A binder for this site on the DUF4248 domain-containing protein from Bacteroidaceae had to cover a nonpolar patch of alanines, leucines and a loop proline while accommodating the acidic and basic side chains among them.

Target sequence: MFDGLPEKGYICIKTKRTYMENFQIRSYGKSELALCYSPDITESAARRKLMRWIDRKPGLMGAMRAAGYNELSHTFLPLEVKLIVEALGEP

Starting antibody Fv: VH: QVQLVQSGAEVKKPGSSVKVSCKASGYTFSKSNIHWVRQAPGQGLEWMGIIIPLVEVPYYNQRFKGRVTITADESTSTAYMELSSLRSEDTAVYYCARSNLLNPYIDYWGQGTLVTVSS VL: DIVMTQTPLSLSVTPGQPASISCRSSQSLLYNNGDNYGHWYLQKPGQSPQLLIYKASDRFSGVPDRFSGSGSGTDFTLKISRVEAEDVGVYYCMQYQQYPATFGQGTKLEIK

Folding the sequences together gives this model.
């Protein structure tokens, strides 16, 4: 299923936060990043929770939109991830 | 101490360009944004745009119709504003100003740079 | 664009007396975190603007406690409990919750 995973692309989901290499700034699926922040709940619940945190952080959505944020995309682009991590901390 | 120090006053002819610098100190440059605001003599404050240095993305007030370019150089902690195709009504004091990346208010201002456009 | 409308545009006050300045925004500045993002600046003669009040009511560092802010949604008020000579200048309300950031027209405060 996820055989042949990119060396670091799945680290957030599997290894918890404590003994991983540095969190990487790259594209993430919205659900993928959400599970990095909230690994012990459903994908849908994690995604809703992350979007709520983003919406409640003043100035963050404005900056993401300036960087080209697309509400319809299933993916956060690297610049968007950079802004999210700066605002919320690394997962 | 947060400090924003701008380049000196300029006298320009119509049709030319001006580039004003804003050197920041006392904070981590990429954790804040730099705004540009101008004030014509006897007038109020007019927001021109912002640069988000963390991602190097500007956003411009449409009133300037692409005449303004805002950039940042993290290695020197300096933001720049260039206004092209200058007119006499562009005579103003130009301020740079800082906001925290995630708080939508300006907390510190530069000293201002007078740009005079005259024939 | 969010329009910020100040009243009055000019104010003449006897020293020691209170002053009050109102600002109305064309859209609510109440954010979903419960904070109101209307801000107040003072520009003293010959100086850059300086932050007085942020998030409707929070005093910025070093601002005297005779300055207070209040309001919610679209209506914001700056009050000076006892005006001093050093308070002269132009007061601006402001938002940057949405791009473009916008300022009120300014209220010039003078001493009688």
């Amino acid at each position: 299923m996820f055989d042949g995973l990119p060396e670091k692309g799945y680290i957030c989901i599997k290894t918890k936060r404590t003994y991983m290499e540095n969190f990487q700034i790259r594209s993430y699926g919205k659900s993928e990043l959400a599970l990095c922040y909230s690994p012990d709940i459903t994908e849908s619940a994690a995604r809703r929770k992350l979007m709520r945190w983003i919406d409640r952080k003043p100035g963050l959505m404005g900056a993401m939109r300036a960087a080209g944020y697309n509400e319809l995309s299933h993916t956060f682009l690297p610049l968007e991830v950079k802004l999210i991590v700066e605002a919320l901390g690394e997962p | 101490q947060v400090q924003l120090v701008q380049s000196g006053a300029e006298v320009k002819k119509p049709g030319s360009s001006v580039k004003v610098s804003c050197k920041a100190s006392g904070y981590t440059f990429s954790k804040s944004n730099i705004h540009w605001v101008r004030q014509a003599p006897g007038q109020g404050l007019e927001w021109m745009g912002i640069i988000i240095p963390l991602v190097e993305v500007p956003y411009y007030n449409q009133r300037f119709k692409g005449r303004v370019t805002i950039t940042a150089d993290e290695s020197t902690s300096t933001a720049y504003m260039e206004l092209s195709s200058l007119r006499s009504e562009d005579t103003a004091v130009y301020y740079c100003a800082r906001s925290n990346l995630l708080n939508p208010y300006i907390d510190y201002w530069g000293q201002g740079t007078l740009v005079t456009v005259s024939s | 664009d969010i329009v910020m409308t100040q009243t009055p545009l000019s104010l003449s006050v006897t020293p020691g007396q209170p002053a009050s300045i109102s600002c109305r925004s064309s859209q609510s500045l109440l954010y979903n975190n419960g904070d109101n993002y209307g801000h107040w600046y003072l520009q003293k003669p010959g100086q850059s603007p300086q932050l007085l009040i942020y998030k409707a009511s929070d005093r910025f560092s070093g601002v005297p406690d005779r300055f207070s802010g209040s309001g919610s949604g679209t209506d914001f008020t700056l009050k000076i409990s006892r005006v001093e000579a050093e308070d002269v200048g132009v007061y601006y309300c402001m938002q940057y919750q949405q791009y473009p950031a916008t300022f009120g027209q300014g209220t010039k405060l003078e001493i009688k």

Numbering is sequential along each chain, and residues without a VH or VL label belong to the target. The structures and binding effects described here, however plausible, were computed rather than measured.

## Variant 1: VH 102

L to F at position 102 of VH, set against the starting design, gave the variant a large advantage in predicted binding. The leucine in CDR-H3 had rested on A87 alone, whereas phenylalanine also reached K57, L60 and E86. The broad ring probably covered more nonpolar surface, including the carbon stems of the charged side chains. This became the current lead.

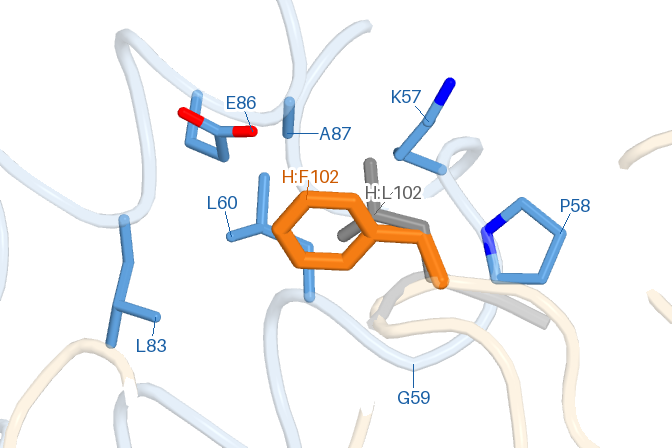
VH L to F at position 102, with the old side chain gray, the new one orange and target residues, including K57, L60, E86 and A87, blue. Only one of the repeated predictions is pictured each time, with dashes for its possible hydrogen bonds; the text goes by what most predictions agree on, which may be fewer bonds.

## Variant 2: VH 52 and VL 32

With I to L at position 52 of VH and N to H at position 32 of VL, the modelled interaction was greatly weakened. In the current lead, VH I52 touched A63, while VL N32 lay against R56 and hydrogen-bonded to the D55 backbone. The variant could not be placed reliably, and neither mutation could be singled out.

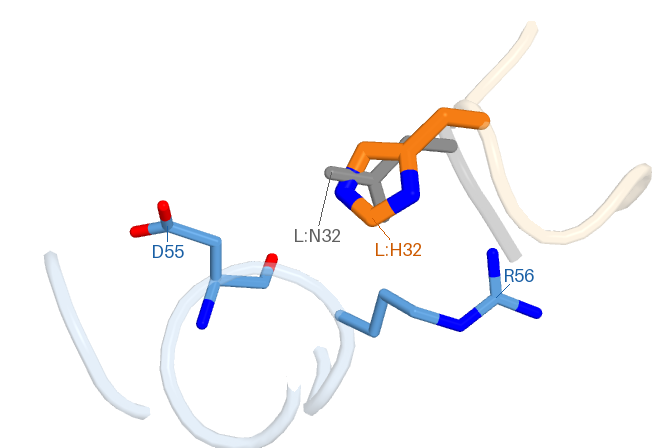
VL N to H at position 32 near D55 and R56, overlaid on the earlier design's pose.

## Variant 3: VL 31 and VL 33

The variant with Y to H at position 31 and N to Y at position 33, both in VL, was dropped for worse predicted binding. Histidine kept the R56 contact but lost P58 and the hydrogen bond to the D55 backbone. The new tyrosine leaned on R56, which asparagine had only grazed, but this added contact did not rescue the pair.

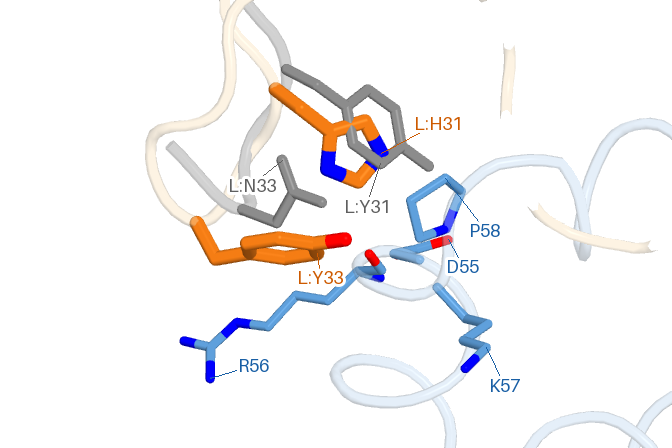
VL Y to H at position 31 and N to Y at position 33, beside D55, R56, K57 and P58.

## Variant 4: VH 102 and VL 37

The binder was altered by F to V at position 102 of VH and Y to F at position 37 of VL. Its predicted grip loosened sharply, leaving no dependable pose. Valine was probably too short to span K57, L60, E86 and A87. However, the VL ring that had rested on P58 also lost its hydroxyl, so the cause remained open.

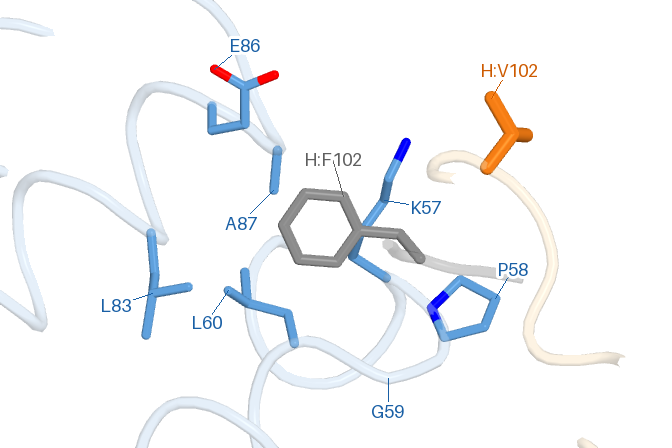
VH F to V at position 102 near K57, L60, E86 and A87, overlaid on the earlier design's pose.

## Variant 5: VH 55 and VL 31

With V to L at position 55 of VH and Y to H at position 31 of VL, computed binding roughly paralleled the current lead. Leucine met L79, K82 and L83, as valine had, and histidine kept R56 and P58. Both VL hydrogen bonds to D55 disappeared, VL N32 left R56 and VH V57 left A67, while VH F102 gained L83. The pair was not retained.

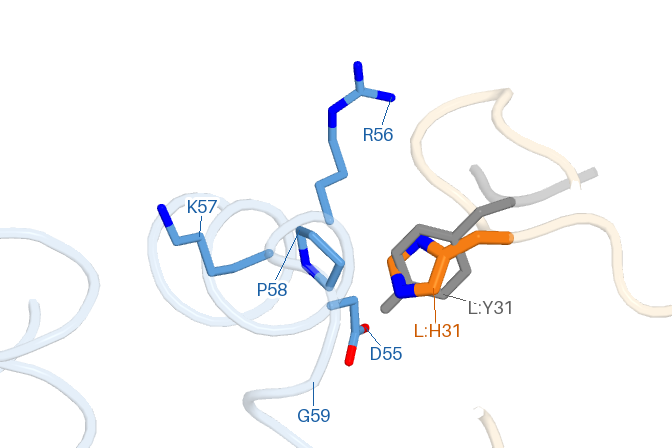
VL Y to H at position 31, with the target stretch from D55 to G59.

## Variant 6: VL 33

N to W at position 33 of VL left a large predicted advantage with the current lead. The asparagine in CDR-L1 had only brushed R56 and P58. Tryptophan may have been too bulky for this edge of the interface, although there was no trustworthy pose to confirm crowding.

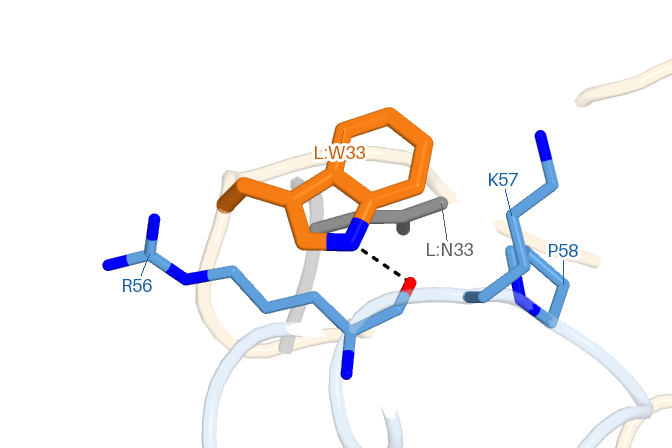
VL N to W at position 33, beside R56, K57 and P58.

## Variant 7: VH 31 and VL 99

In the variant with K to H at position 31 of VH and Y to M at position 99 of VL, the predicted interaction was much weaker, and its geometry uncertain. The CDR-H1 lysine had formed a salt bridge with E86, which a shorter, mostly neutral histidine would struggle to replace. The VL tyrosine had skimmed G62 and A63, and its loss may also have mattered.

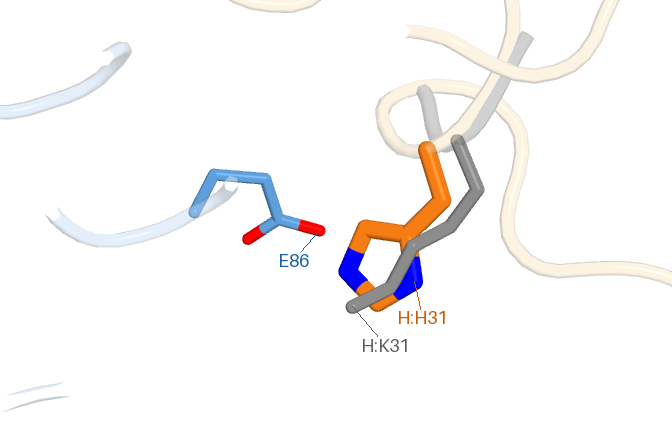
VH K to H at position 31, with E86.

## Variant 8: VL 99

Y to H at position 99 of VL was discarded, as it was expected to bind worse. The faint contact of this CDR-L3 residue with G62 and A63 gave way to no consistent contact, and VH Y59 lost its hold on A66. The VL tyrosine may therefore have helped position neighbouring binder residues.

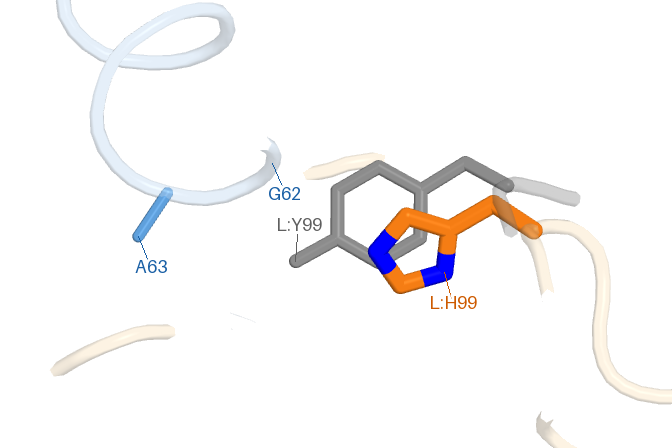
VL Y to H at position 99, near G62 and A63.

## Variant 9: VH 59

Changing Y to L at position 59 of VH loosened the modelled grip considerably. Both side chains sat against A66 from CDR-H2, so the contacts did not explain the loss.

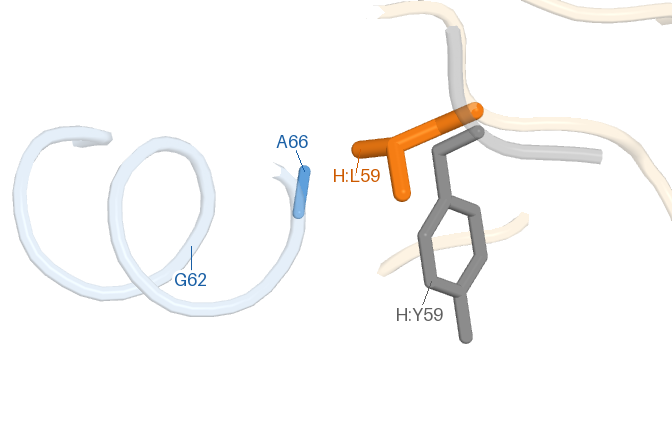
VH Y to L at position 59, near G62 and A66.

## Variant 10: VL 31

With Y to Q at position 31 of VL, predicted binding fell far short of the current lead, and no reliable pose emerged. Tyrosine had hydrogen-bonded to the D55 backbone and lain against R56 and P58. Glutamine can also form hydrogen bonds, but its flexible chain was probably a poor substitute for a flat ring.

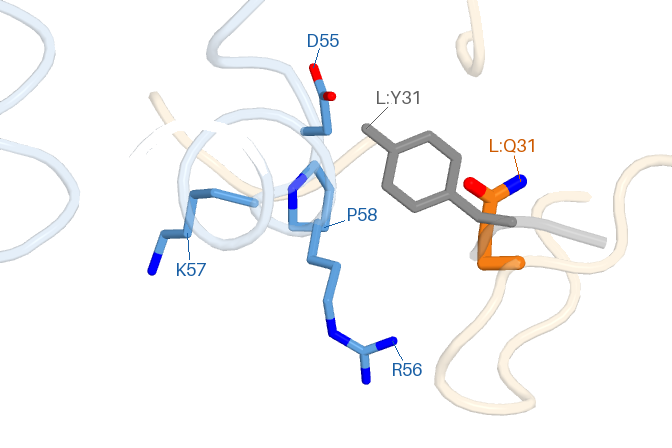
VL Y to Q at position 31 near D55, R56 and P58, overlaid on the earlier design's pose.

## Variant 11: VH 55

V to I at position 55 of VH roughly tied with the current lead in predicted binding. Isoleucine kept L79 and L83 but lost K82, and VH Y59 slipped off A66. Extra bulk seemed to offer nothing on this helical patch, and valine stayed.

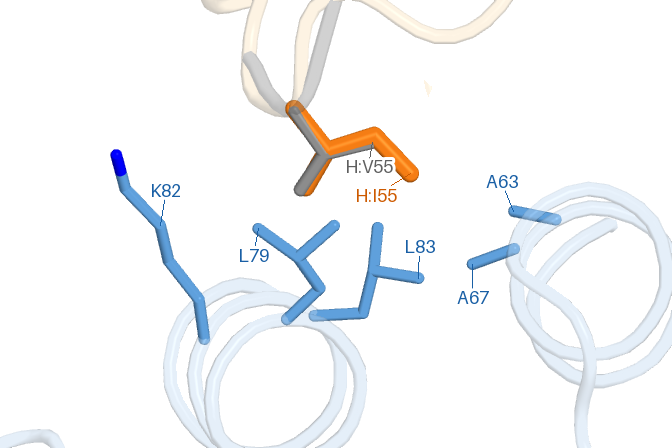
VH V to I at position 55, with L79, K82 and L83.

## Variant 12: VL 31

With Y to H at position 31 of VL alone, the predicted interaction was strengthened, making this the current lead. Histidine stayed against R56 and P58, although both it and VL N32 lacked the former hydrogen bonds to D55. The contacts did not explain the gain, but the contrast with glutamine suggested that a ring mattered more than those bonds. The result also implied that the accompanying mutations in variants 3 and 5 had offset the benefit of histidine.

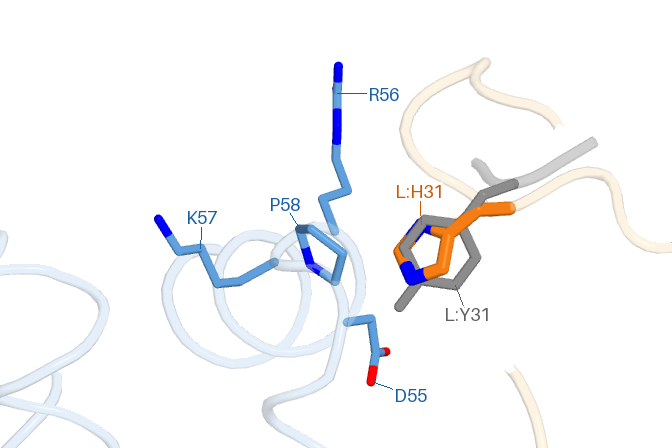
VL Y to H at position 31, beside D55, R56, K57 and P58.

## Variant 13: VH 31 and VL 33

The variant carrying K to S at position 31 of VH and N to G at position 33 of VL was dropped, with far worse computed binding and no credible placement. Serine could not supply the salt bridge to E86, and glycine may have made CDR-L1 too flexible beside R56 and P58. Either could have been responsible.

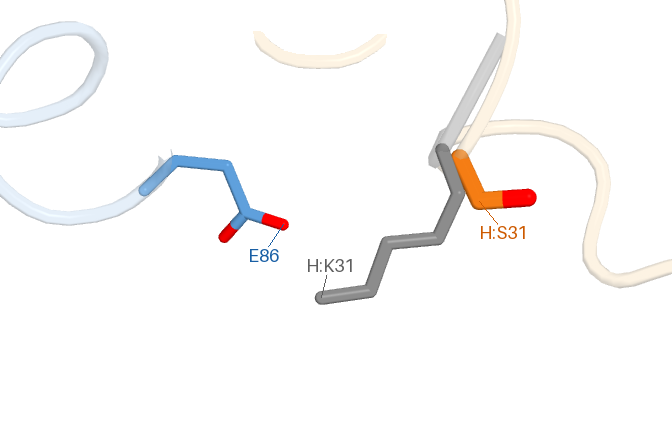
VH K to S at position 31 near E86, overlaid on the earlier design's pose.

## Variant 14: VH 56 and VH 104

VH was altered by E to D at position 56 and P to L at position 104. The predicted grip tightened, and the variant became the current lead. Neither acid at VH 56 made lasting contact with the target. In CDR-H3, leucine kept the contact with P58 and extended it to G59, whose lack of a side chain leaves the backbone accessible. Better coverage of that loop was a plausible reason, though the mutations were never separated.

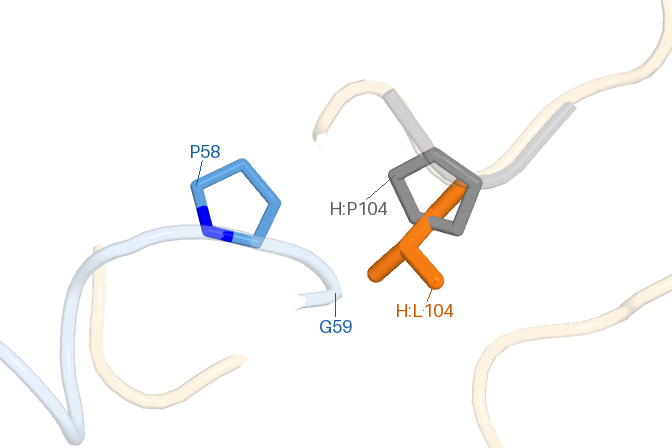
VH P to L at position 104, with P58 and G59.

## Variant 15: VH 103

With N to D at position 103 of VH, expected binding was about level with the current lead. Both residues only grazed P58, so the new charge probably had little to interact with. VL H31 lost its contact with P58, and the mutation was not kept.

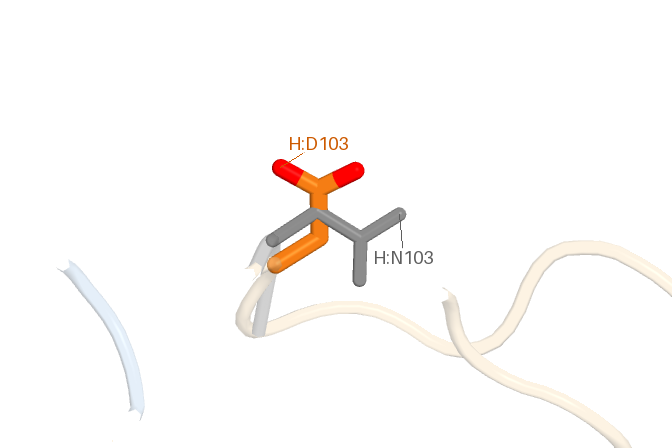
VH N to D at position 103, with no target residue close enough to be drawn.

## The resulting design

The best design was variant 14, predicted to bind far better than the start and modelled with a confident interface. It combined VH D56, VH F102, VH L104 and VL H31.

Final sequence: VH: QVQLVQSGAEVKKPGSSVKVSCKASGYTFSKSNIHWVRQAPGQGLEWMGIIIPLVDVPYYNQRFKGRVTITADESTSTAYMELSSLRSEDTAVYYCARSNLFNLYIDYWGQGTLVTVSS VL: DIVMTQTPLSLSVTPGQPASISCRSSQSLLHNNGDNYGHWYLQKPGQSPQLLIYKASDRFSGVPDRFSGSGSGTDFTLKISRVEAEDVGVYYCMQYQQYPATFGQGTKLEIK

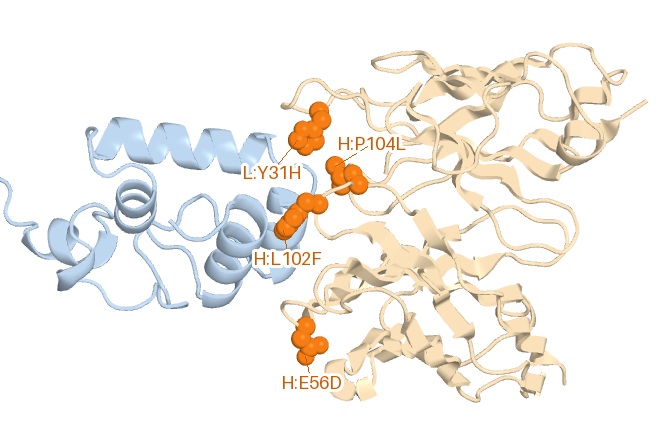
The whole final complex, with the target pale blue, the binder pale orange and side chains that differ from the start as orange spheres.

The predictions favored broad nonpolar coverage, most clearly from an aromatic ring at VH 102 across K57, L60, E86 and A87. Around P58, they favored histidine at VL 31 and leucine at VH 104, the latter tested only with VH D56, alongside the retained VL Y37. On the helices, VH I52, VH L54, VH V55, VH V57 and VH L101 supplied aliphatic packing, VH L54 made a backbone hydrogen bond to K82, and VH K31 paired its positive charge with E86.

They also favored keeping tyrosine at VH 59 and VL 99, and avoiding large aromatics at VL 33 and glutamine at VL 31. Enlarging VH 55 brought no predicted gain. Replacing VH K31 or shrinking VH F102 to valine looked risky, though that evidence came only from paired mutations.